Side-chain changes in a minibinder against a SocA-like Panacea domain protein

The starting design is a 74-residue minibinder with three helices, modelled against an antitoxin SocA-like Panacea domain-containing protein from candidate phyla bacteria. It sits with its first helix along the target, and the following loop and second helix extend the contact. All structures and outcomes described here are computed predictions, not measurements.

Target sequence: MTRDEWLVLAIAAADEAGISPIQLQQSVFLFSLKREKDLGPDFYDFEPHNYGSAAKEAEGPFSQALYADLDALVADGLVSKSWQPGAPWSVFRPTERANDWIKDLRREAQKDALSYLEEAVAWVRQLSVYESVHKTASIRVIG

Starting binder sequence: MSEKAKRLLKLIEEREMHMSVDVDEFSPERVKRFLAMLEKKAESLSPEDRARVEKRMEEFRKRMEKLIEEYERR

In silico complex, binder last:
């Protein structure tokens, strides 16, 4: 499976509330660490990134390639980026055009890897955005 | 400080974090609606907690104005 196939499966693992781009970065980072042997050399590399505000630095993992693939999925109509007035940030969800593709990918994926990806997404989404960045940064694999 | 005030302050920080990765979050309309939502939620706070949240909101507004100006120069 290619990295963009895993990316769309990560987005699909979020429920109908969707997933923010920061949550997605942290979830795919955790997946990459646990399943490194299964993903090959073309999977996303993560670099330290300052997510911080003017008042507080918050360094954590970030992949520009992941964000570029996310934008491409949105441009192709396979993922939606939505914002409701008053919401604090945009979230991402699969579109109906992606439904059959996602079903096929879920059947093709190695089940242990898919199960871990889904657990990582669920765990990250239970955290605040700040907590997700802090906890992934403390893993110290980017060092 | 109340738990609600802590949540509002944290929400401001998390909103700023999203601006580090998402250019759409620099939209003046989105910033304005975010601040309006915060102002409404802060109405129920004690005067002391409301003042703390409003101070942080003003810092956010000033920083966003600077970042928007820098972005538009590109």
């Amino acid at each position: 499976m290619t990295r963009d196939e895993w990316l769309v499966l990560a987005i699909a693992a979020a429920d109908e509330a969707g997933i923010s781009p920061i949550q997605l970065q942290q979830s795919v980072f955790l997946f990459s660490l646990k399943r490194e042997k299964d993903l090959g050399p073309d999977f996303y590399d993560f670099e330290p990134h300052n997510y911080g505000s003017a008042a507080k630095e918050a360094e954590g993992p970030f992949s520009q390639a992941l964000y570029a693939d996310l934008d491409a999925l949105v441009a192709d109509g396979l993922v939606s980026k939505s914002w409701q007035p008053g919401a604090p940030w945009s979230v991402f969800r699969p579109t109906e055009r992606a439904n059959d593709w996602i079903k096929d990918l879920r059947r093709e994926a190695q089940k242990d890897a898919l199960s871990y990806l889904e657990e990582a997404v669920a765990w990250v989404r239970q955290l605040s955005v700040y907590e997700s960045v802090h906890k992934t940064a403390s893993i110290r694999v980017i060092g | 400080m109340s738990e609600k005030a802590k949540r509002l302050l944290k929400l401001i920080e998390e909103r700023e974090m999203h601006m580090s990765v998402d250019v759409d979050e620099f939209s003046p309309e989105r910033v304005k609606r975010f601040l309006a939502m915060l102002e409404k939620k802060a109405e129920s706070l004690s005067p002391e907690d409301r003042a703390r949240v409003e101070k942080r909101m003003e810092e956010f507004r000033k920083r966003m104005e600077k970042l928007i100006e820098e972005y538009e120069r590109r």

In the first helix, binder Glu14 and His18 lie against target Trp89 and Val129, while binder Met17, Ser20 and Val21 gather around target Tyr51. In the loop, binder Asp22 and Asp24 pair with target Lys81. The second helix rests on target Trp83, Pro85 and Pro88, and the third makes little contact. Each design is compared with the parent, the best design up to that point, and mutations always refer to the binder.

The first design is p.Lys10Gln/p.Arg74Gln. Lys10 grazes target Ser128 and Glu131, while the terminal Arg74 has no lasting contact. The modelled interface improves, and this design becomes the parent. Gln10 hydrogen-bonds to target Ser128 and lies against Tyr130, whereas Gln74 stays clear. A neutral amide may suit this edge better than a long cationic chain, although the two mutations are not separated.

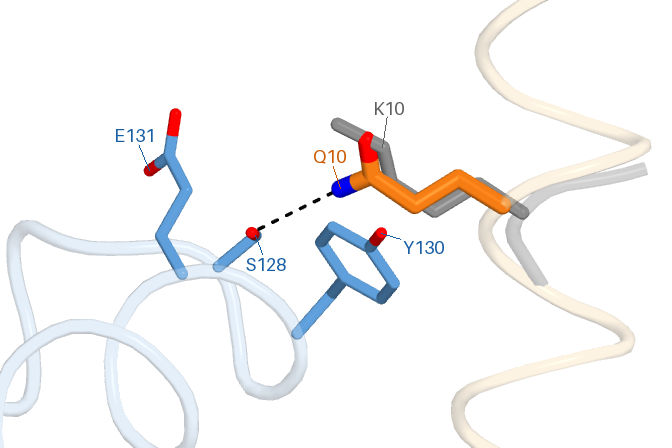
Close-up of p.Lys10Gln with target Ser128, Tyr130 and Glu131, showing the old side chain in gray, the new one in orange and target residues in blue. In every panel, a dashed line is a polar contact in that particular model; the text counts only contacts that most of the models share.

In p.His18Val/p.Arg30Leu, the original histidine hydrogen-bonds to target Ser20 and nestles among Pro21, Ile22, Trp89 and Val129; the arginine lies on target Trp83 and hydrogen-bonds to Ser90. The design ranks far lower. Val18 reaches only target Ile22 and Trp89, and Leu30 just brushes Ser90. Both shorter, nonpolar side chains give up a hydrogen bond and some packing, which new contacts from binder Met17 and Met37 apparently cannot offset.

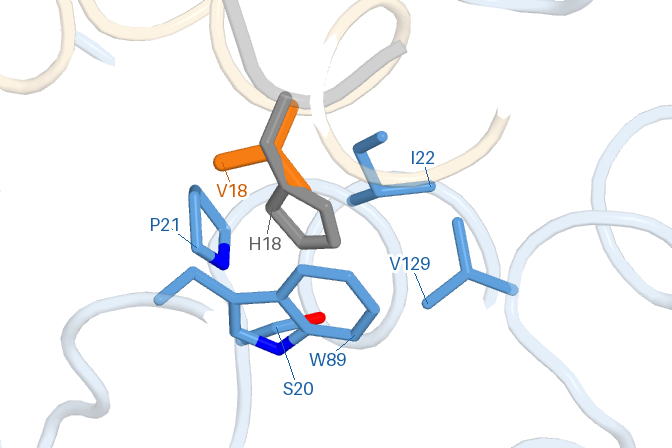
Position 18 in p.His18Val, with target Ser20, Pro21, Ile22, Trp89 and Val129.

The pair p.Asp24Glu/p.Phe34Tyr alters a salt bridge to target Lys81 and a ring resting on target Pro88. Conservative as both changes are, they are predicted to be strongly deleterious, and the model cannot place the binder reliably. A longer acid might misalign the salt bridge, or the added hydroxyl might be hard to accommodate, but there are no dependable contacts to settle the question.

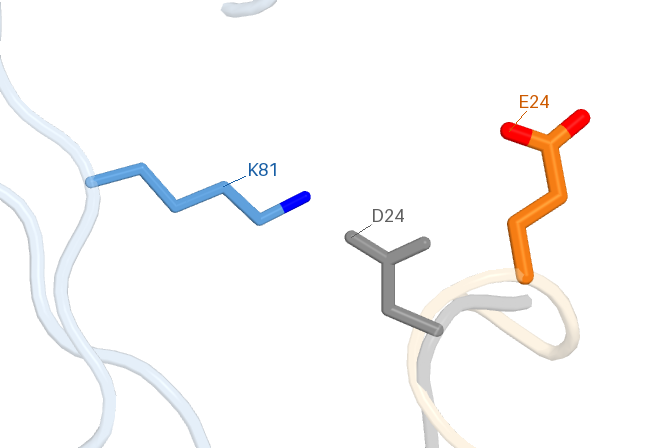
The p.Asp24Glu mutation beside target Lys81.

Two side chains shrink in p.Glu14Ser/p.Ser20Ala. Glu14 lies against target Trp89, Val129 and Tyr130, hydrogen-bonding to Ser128 and to the backbone of Val129 and Tyr130. Binder Ser20 hydrogen-bonds to target His49 and touches Tyr51. This design is much less likely to bind, by the model, and its placement is uncertain. Serine is probably too short to replace the carboxylate, and alanine has no hydroxyl to offer.

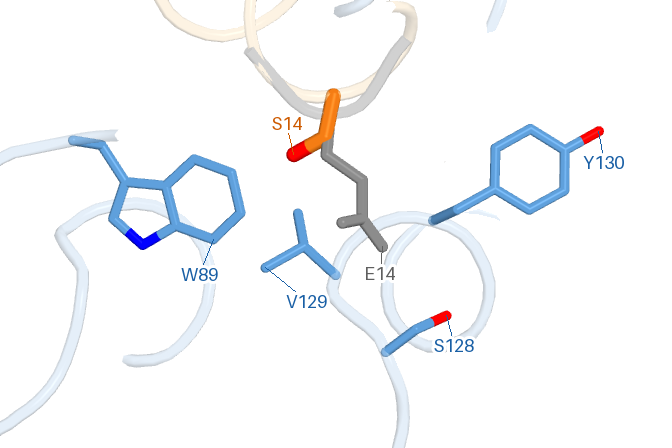
The p.Glu14Ser variant laid onto the parent's pose, with target Trp89, Ser128, Val129 and Tyr130.

The design p.Arg15Lys/p.Arg33Ser replaces Arg15, which touches target Pro88 and hydrogen-bonds to its backbone, and Arg33, which lies over target Trp83 and Pro85. It is a better predicted binder and takes over as parent. Lys15 keeps the backbone bond, Ser33 stays on target Trp83 while bonding to the backbone of Gly86, and binder Glu29 now meets Trp83 too. A small polar residue may fit this loop more closely. The gain belongs to the pair, however, and comes despite losses that include the bond from binder Gln10 to target Ser128.

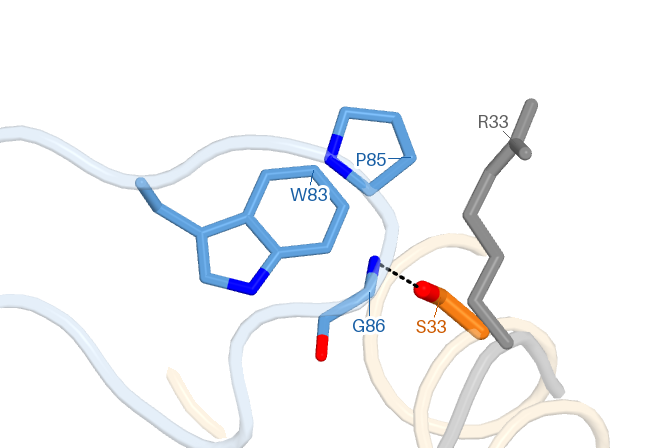
Position 33 in p.Arg33Ser, with target Trp83, Pro85 and Gly86.

With p.Glu14Phe/p.Glu29Arg, the mutations fall on the glutamate bonded to the backbone of target Val129 and Tyr130 and on the glutamate touching target Trp83. The modelled interface deteriorates sharply, leaving no trustworthy arrangement. A phenyl ring cannot take the place of a carboxylate in those hydrogen bonds, though the charge reversal at position 29 may also contribute.

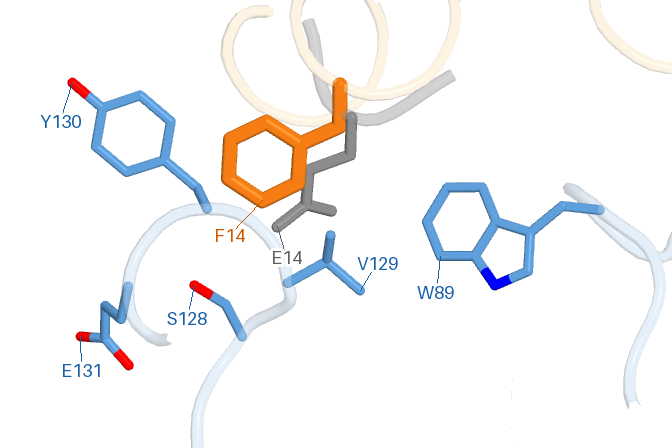
The p.Glu14Phe variant superimposed on the parent's pose, with target Trp89, Ser128, Val129, Tyr130 and Glu131.

Position 14 changes again in p.Glu14Leu/p.Glu25Asn, together with Glu25, which leans on target Trp89 and hydrogen-bonds to the side chain and backbone of Ser90. The design ranks far lower and has no reliable binding mode. Small polar, aromatic and aliphatic replacements of Glu14 have now fared alike, suggesting that its carboxylate matters, although each came with a second interface mutation. Here the shorter Asn25 may also fall short of target Ser90.

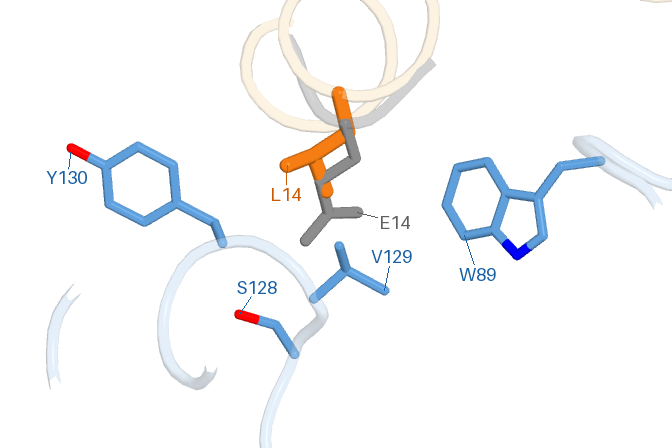
The p.Glu14Leu variant laid onto the parent's pose, with target Trp89, Ser128, Val129 and Tyr130.

Two methionines enter in p.Val21Met/p.Arg30Met. Val21 occupies a pocket of target His49, Tyr51, Phe62 and Tyr67, and Arg30 spans target Trp83 and Ser90. The result is a much poorer predicted binder, without a credible docked position. Methionine may be too long for the pocket, and at position 30 it lacks the guanidinium group that can both lie against an indole and donate hydrogen bonds.

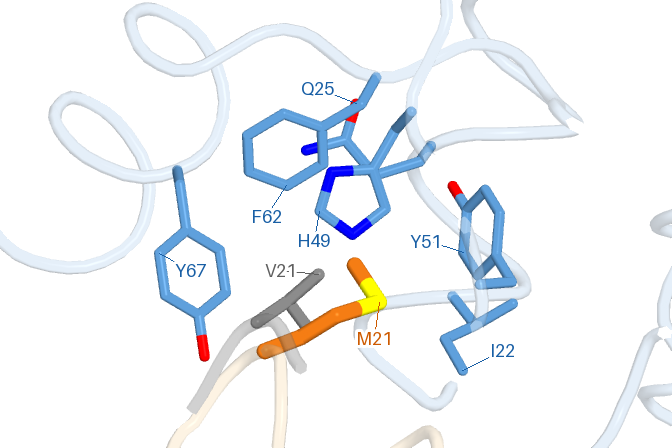
The p.Val21Met mutation among target Ile22, Gln25, His49, Tyr51, Phe62 and Tyr67.

In p.Val21Ile/p.Lys66Arg, the same pocket valine changes along with a third-helix lysine that lies away from the target. The pair is predicted to be neutral, so the parent stays. Ile21 keeps the aromatic contacts and adds target Pro21 and Ile22, while Arg66 remains off the interface. The pocket seems to accept a slightly larger β-branched residue without rewarding the extra packing.

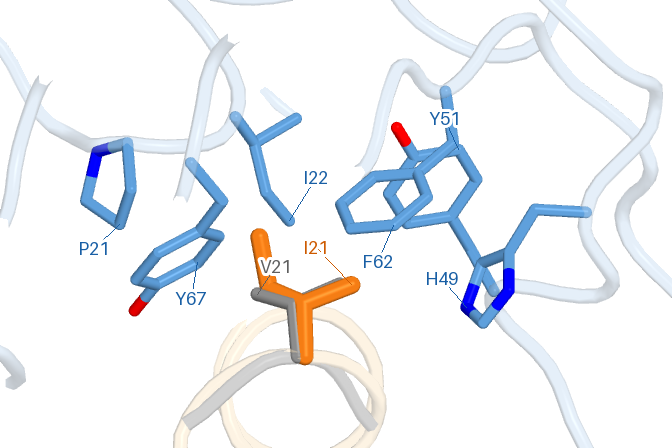
Position 21 in p.Val21Ile, with target Pro21, Ile22, His49, Tyr51, Phe62 and Tyr67.

The design p.Arg7Ala/p.Asp22Val removes an arginine that skims target Ser128 and an aspartate that hydrogen-bonds to target Tyr67 and pairs with Lys81. By the model, it is far less likely to bind. Ala7 has no stable contact, and Val22 rests on target Pro21 and Tyr67 without either polar interaction. Binder Glu13 also loses its salt bridge to target Lys56. Nonpolar packing appears a poor exchange for the charge at position 22.

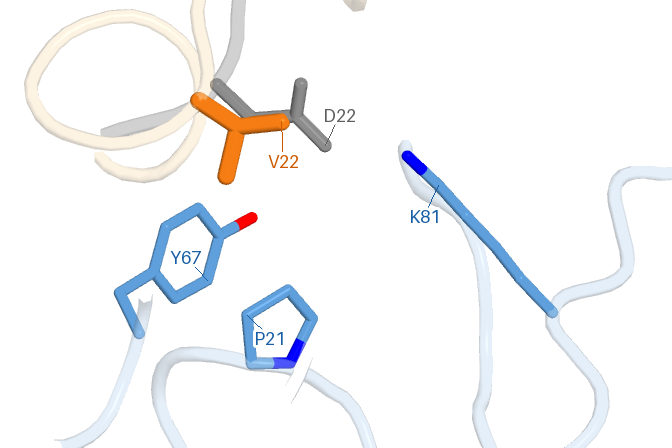
The p.Asp22Val mutation with target Pro21, Tyr67 and Lys81.

Neighbours change together in p.Val21Lys/p.Asp22Phe: the valine in the aromatic pocket and the aspartate held by target Tyr67 and Lys81. The modelled interface deteriorates greatly. Phe22 spreads over target Pro21, Ile22, Tyr51, Phe62 and Tyr67, while Lys21 retains only His49 and Phe62. The likely costs are a charge beside a largely nonpolar pocket, the lost salt bridge, and repulsion as binder Asp24 approaches target Asp71.

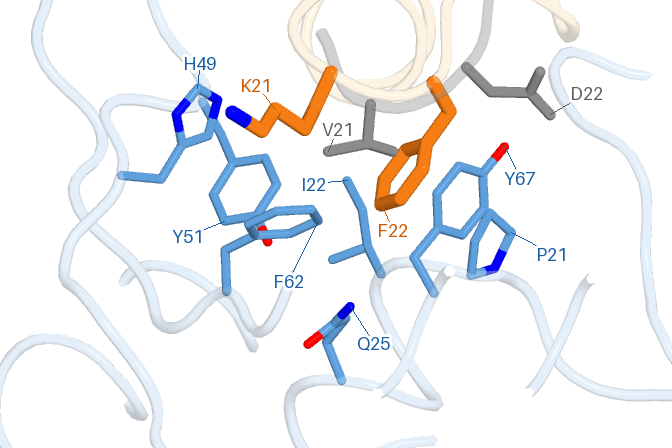
The p.Val21Lys/p.Asp22Phe pair with target Pro21, Ile22, Gln25, His49, Tyr51, Phe62 and Tyr67.

In p.Gln10Glu/p.Lys15Met, the outgoing glutamine touches target Tyr130 and the lysine hydrogen-bonds to the backbone of target Pro88. The mutations are predicted to be highly deleterious. Glu10 still meets Tyr130, but Met15 only leans on Pro88, and binder Asp24 loses its salt bridge to target Lys81. The missing donor at position 15 is a plausible cause, as is a new negative charge near the binder's own Glu13 and Glu14.

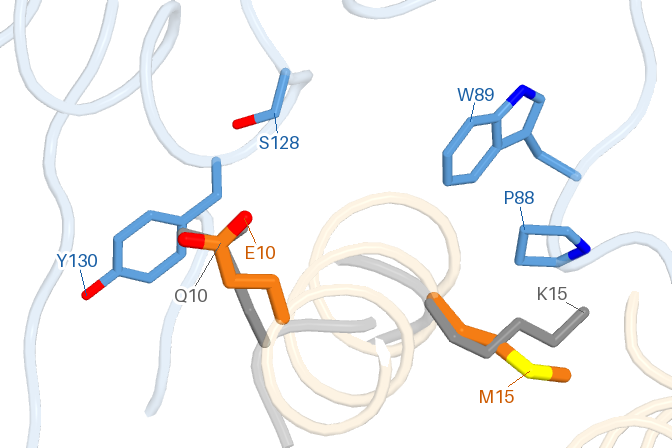
The p.Gln10Glu/p.Lys15Met pair with target Pro88, Trp89, Ser128 and Tyr130.

The design p.Glu16Ile/p.Glu25Tyr replaces one glutamate in glancing contact with target Tyr51 and another that engages target Trp89 and Ser90. It ranks far below the parent, and the model finds no convincing placement. Tyrosine, like asparagine before it, probably cannot reproduce the carboxylate's bonds to Ser90, although an effect of Ile16 cannot be excluded.

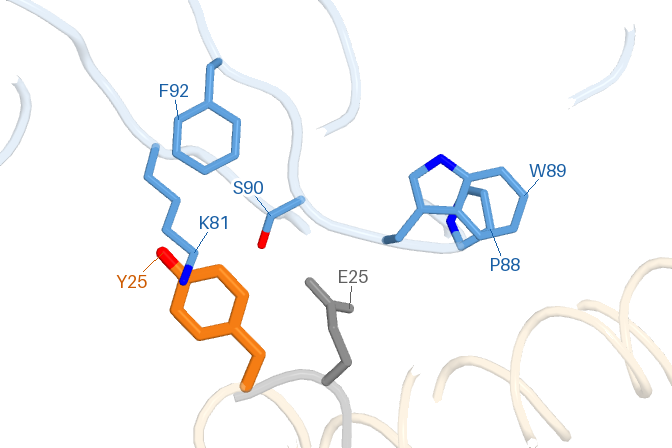
The p.Glu25Tyr variant overlaid on the parent's pose, with target Lys81, Pro88, Trp89, Ser90 and Phe92.

Rings are introduced by p.Met17Tyr/p.Ser20His, where Met17 lies against target Tyr51 and Tyr130, and binder Ser20 touches target Tyr51 and bonds to His49. This is a far poorer predicted binder, with an unresolved binding mode. Two larger, stiffer side chains on the same helical face may crowd target Tyr51.

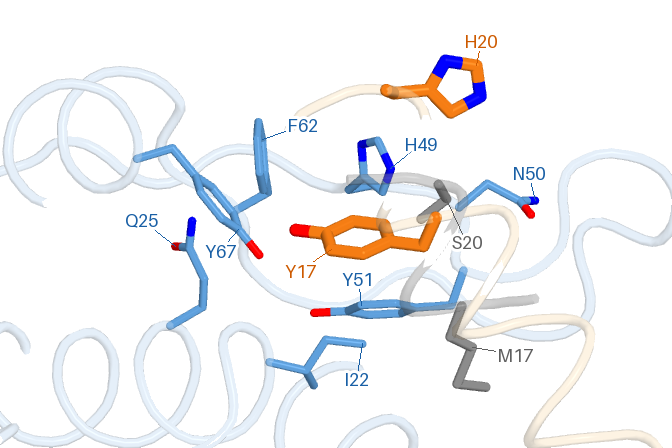
The p.Met17Tyr/p.Ser20His pair with target Ile22, Gln25, His49, Asn50, Tyr51, Phe62 and Tyr67.

In the third helix, p.Arg63Val/p.Met64Arg changes an arginine that only brushes target Ser53 and a methionine with no persistent target contact. The design is more likely to bind, by the model, and becomes the parent. Val63 is just as marginal and Arg64 stays off the target, although binder Gln10 regains its bond to target Ser128. Contacts at the mutated positions do not explain the gain, which may be indirect.

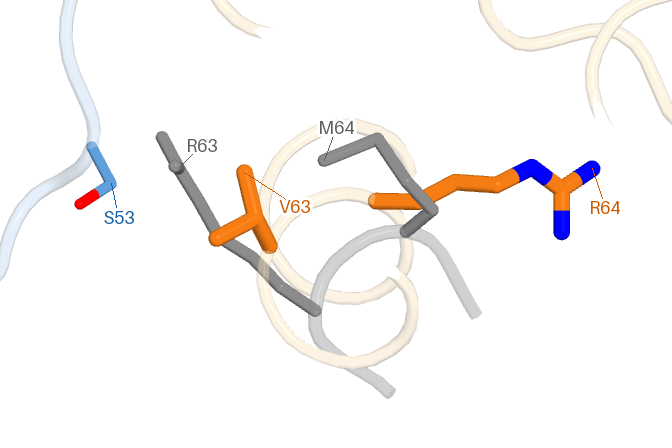
The p.Arg63Val/p.Met64Arg pair near target Ser53, with the old binder laid onto the new pose.

The design p.Val21Ile/p.Glu54Tyr combines a change in the aromatic pocket with one at a third-helix glutamate outside the interface. It ranks about level with the parent and is not carried forward. Ile21 again reaches target Pro21 and Ile22, this time losing Tyr67, and Tyr54 makes no stable contact. Valine and isoleucine thus appear roughly interchangeable here.

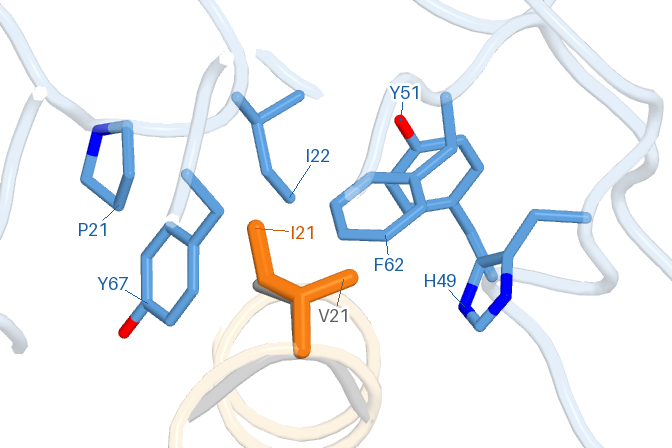
The p.Val21Ile mutation among target Pro21, Ile22, His49, Tyr51, Phe62 and Tyr67.

In p.Arg7His/p.His18Ile, Arg7 starts without a lasting target contact, whereas His18 bonds to target Ser20 and lies among Pro21, Ile22, Trp89 and Val129. The design ranks lower. His7 stays clear of the target, and Ile18 keeps Ile22, Trp89 and Val129 but loses Ser20 and Pro21. Valine lost these as well, suggesting that the site prefers an imidazole, which both fills space and hydrogen-bonds.

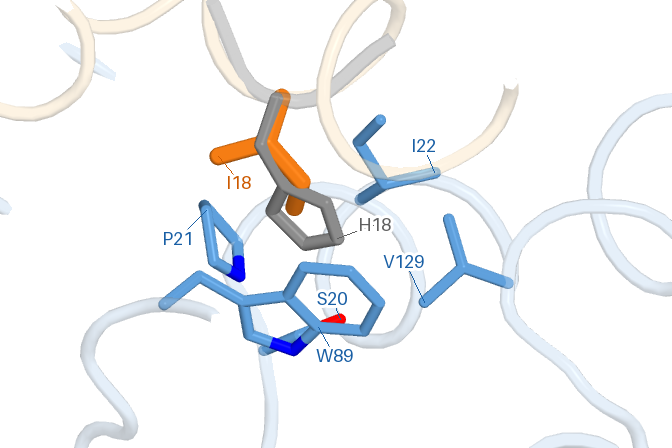
Position 18 in p.His18Ile, with target Ser20, Pro21, Ile22, Trp89 and Val129.

The pair p.Glu13Ile/p.Met17Phe affects Glu13, which touches target Tyr130 and forms a salt bridge with Lys56, and Met17, which lies among target Tyr51, Tyr130 and Val133. The modelled interface deteriorates severely, and the binder's position becomes uncertain. Isoleucine cannot pair with the lysine, and phenylalanine, like tyrosine, may be too rigid for the space that methionine fills.

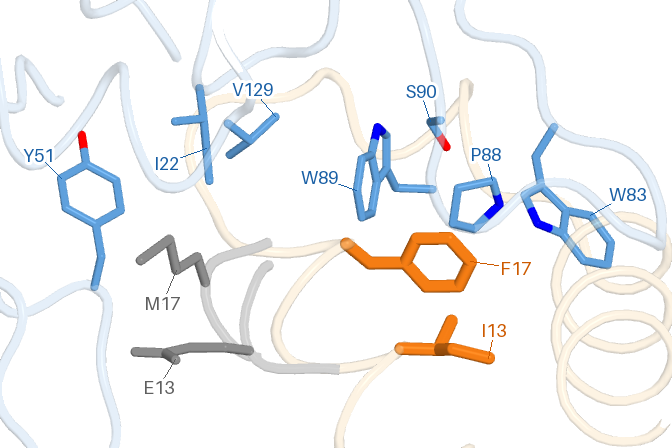
The p.Glu13Ile/p.Met17Phe variant laid onto the parent's pose, with target Ile22, Tyr51, Trp83, Pro88, Trp89, Ser90 and Val129.

In p.Glu16Phe/p.Asp22Ile, the original Glu16 grazes target Tyr51, while Asp22 engages target Tyr67 and Lys81. The design is much less likely to bind, by the model, and cannot be placed with confidence. As with valine and phenylalanine at position 22, a hydrophobic residue removes the charge that pairs with Lys81, though Phe16 may share responsibility.

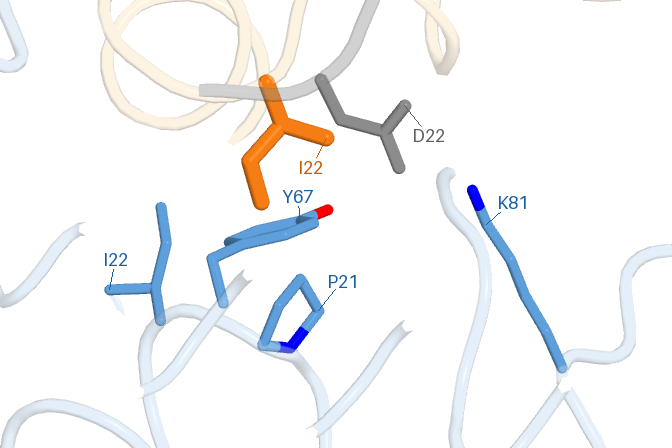
The p.Asp22Ile variant superimposed on the parent's pose, with target Pro21, Ile22, Tyr67 and Lys81.

The best design overall carries p.Lys10Gln/p.Arg15Lys/p.Arg33Ser/p.Arg63Val/p.Met64Arg/p.Arg74Gln. It ranks far higher than the starting design, and its interface is predicted with confidence.

Final binder sequence: MSEKAKRLLQLIEEKEMHMSVDVDEFSPERVKSFLAMLEKKAESLSPEDRARVEKRMEEFRKVREKLIEEYERQ

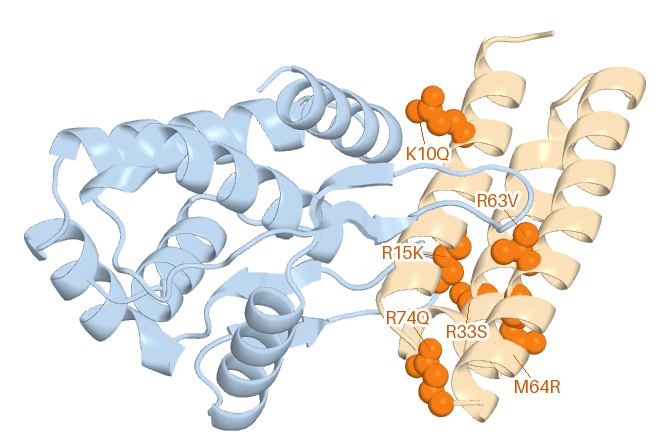
The whole final complex, with the target in pale blue, the binder in pale orange and side chains that differ from the start as orange spheres.

For this target, the predictions favor precisely placed polar groups around a compact hydrophobic contact, with the caveat that every mutation was assessed in a pair. In the binder's first helix, they favor glutamate at position 14 for the backbone of target Val129 and Tyr130, histidine at 18 for target Ser20, and serine at 20 for target His49. Flexible methionine at 17 and valine or isoleucine at 21 supply the packing around target Tyr51. Binder acids meet target Lys56 from position 13, Lys81 from 22 and 24, and Ser90 from 25.

Around this core, the favored designs have glutamine at binder position 10 beside target Tyr130, a hydrogen-bond donor at 15 and phenylalanine at 34 for target Pro88, and arginine at 30 and serine at 33 by target Trp83. The third helix appears to have more latitude. The predictions weigh against exchanging hydrogen-bonding or salt-bridging residues for hydrophobic ones, even when packing increases, and against rings at positions 17 and 20 or long or charged side chains at 21.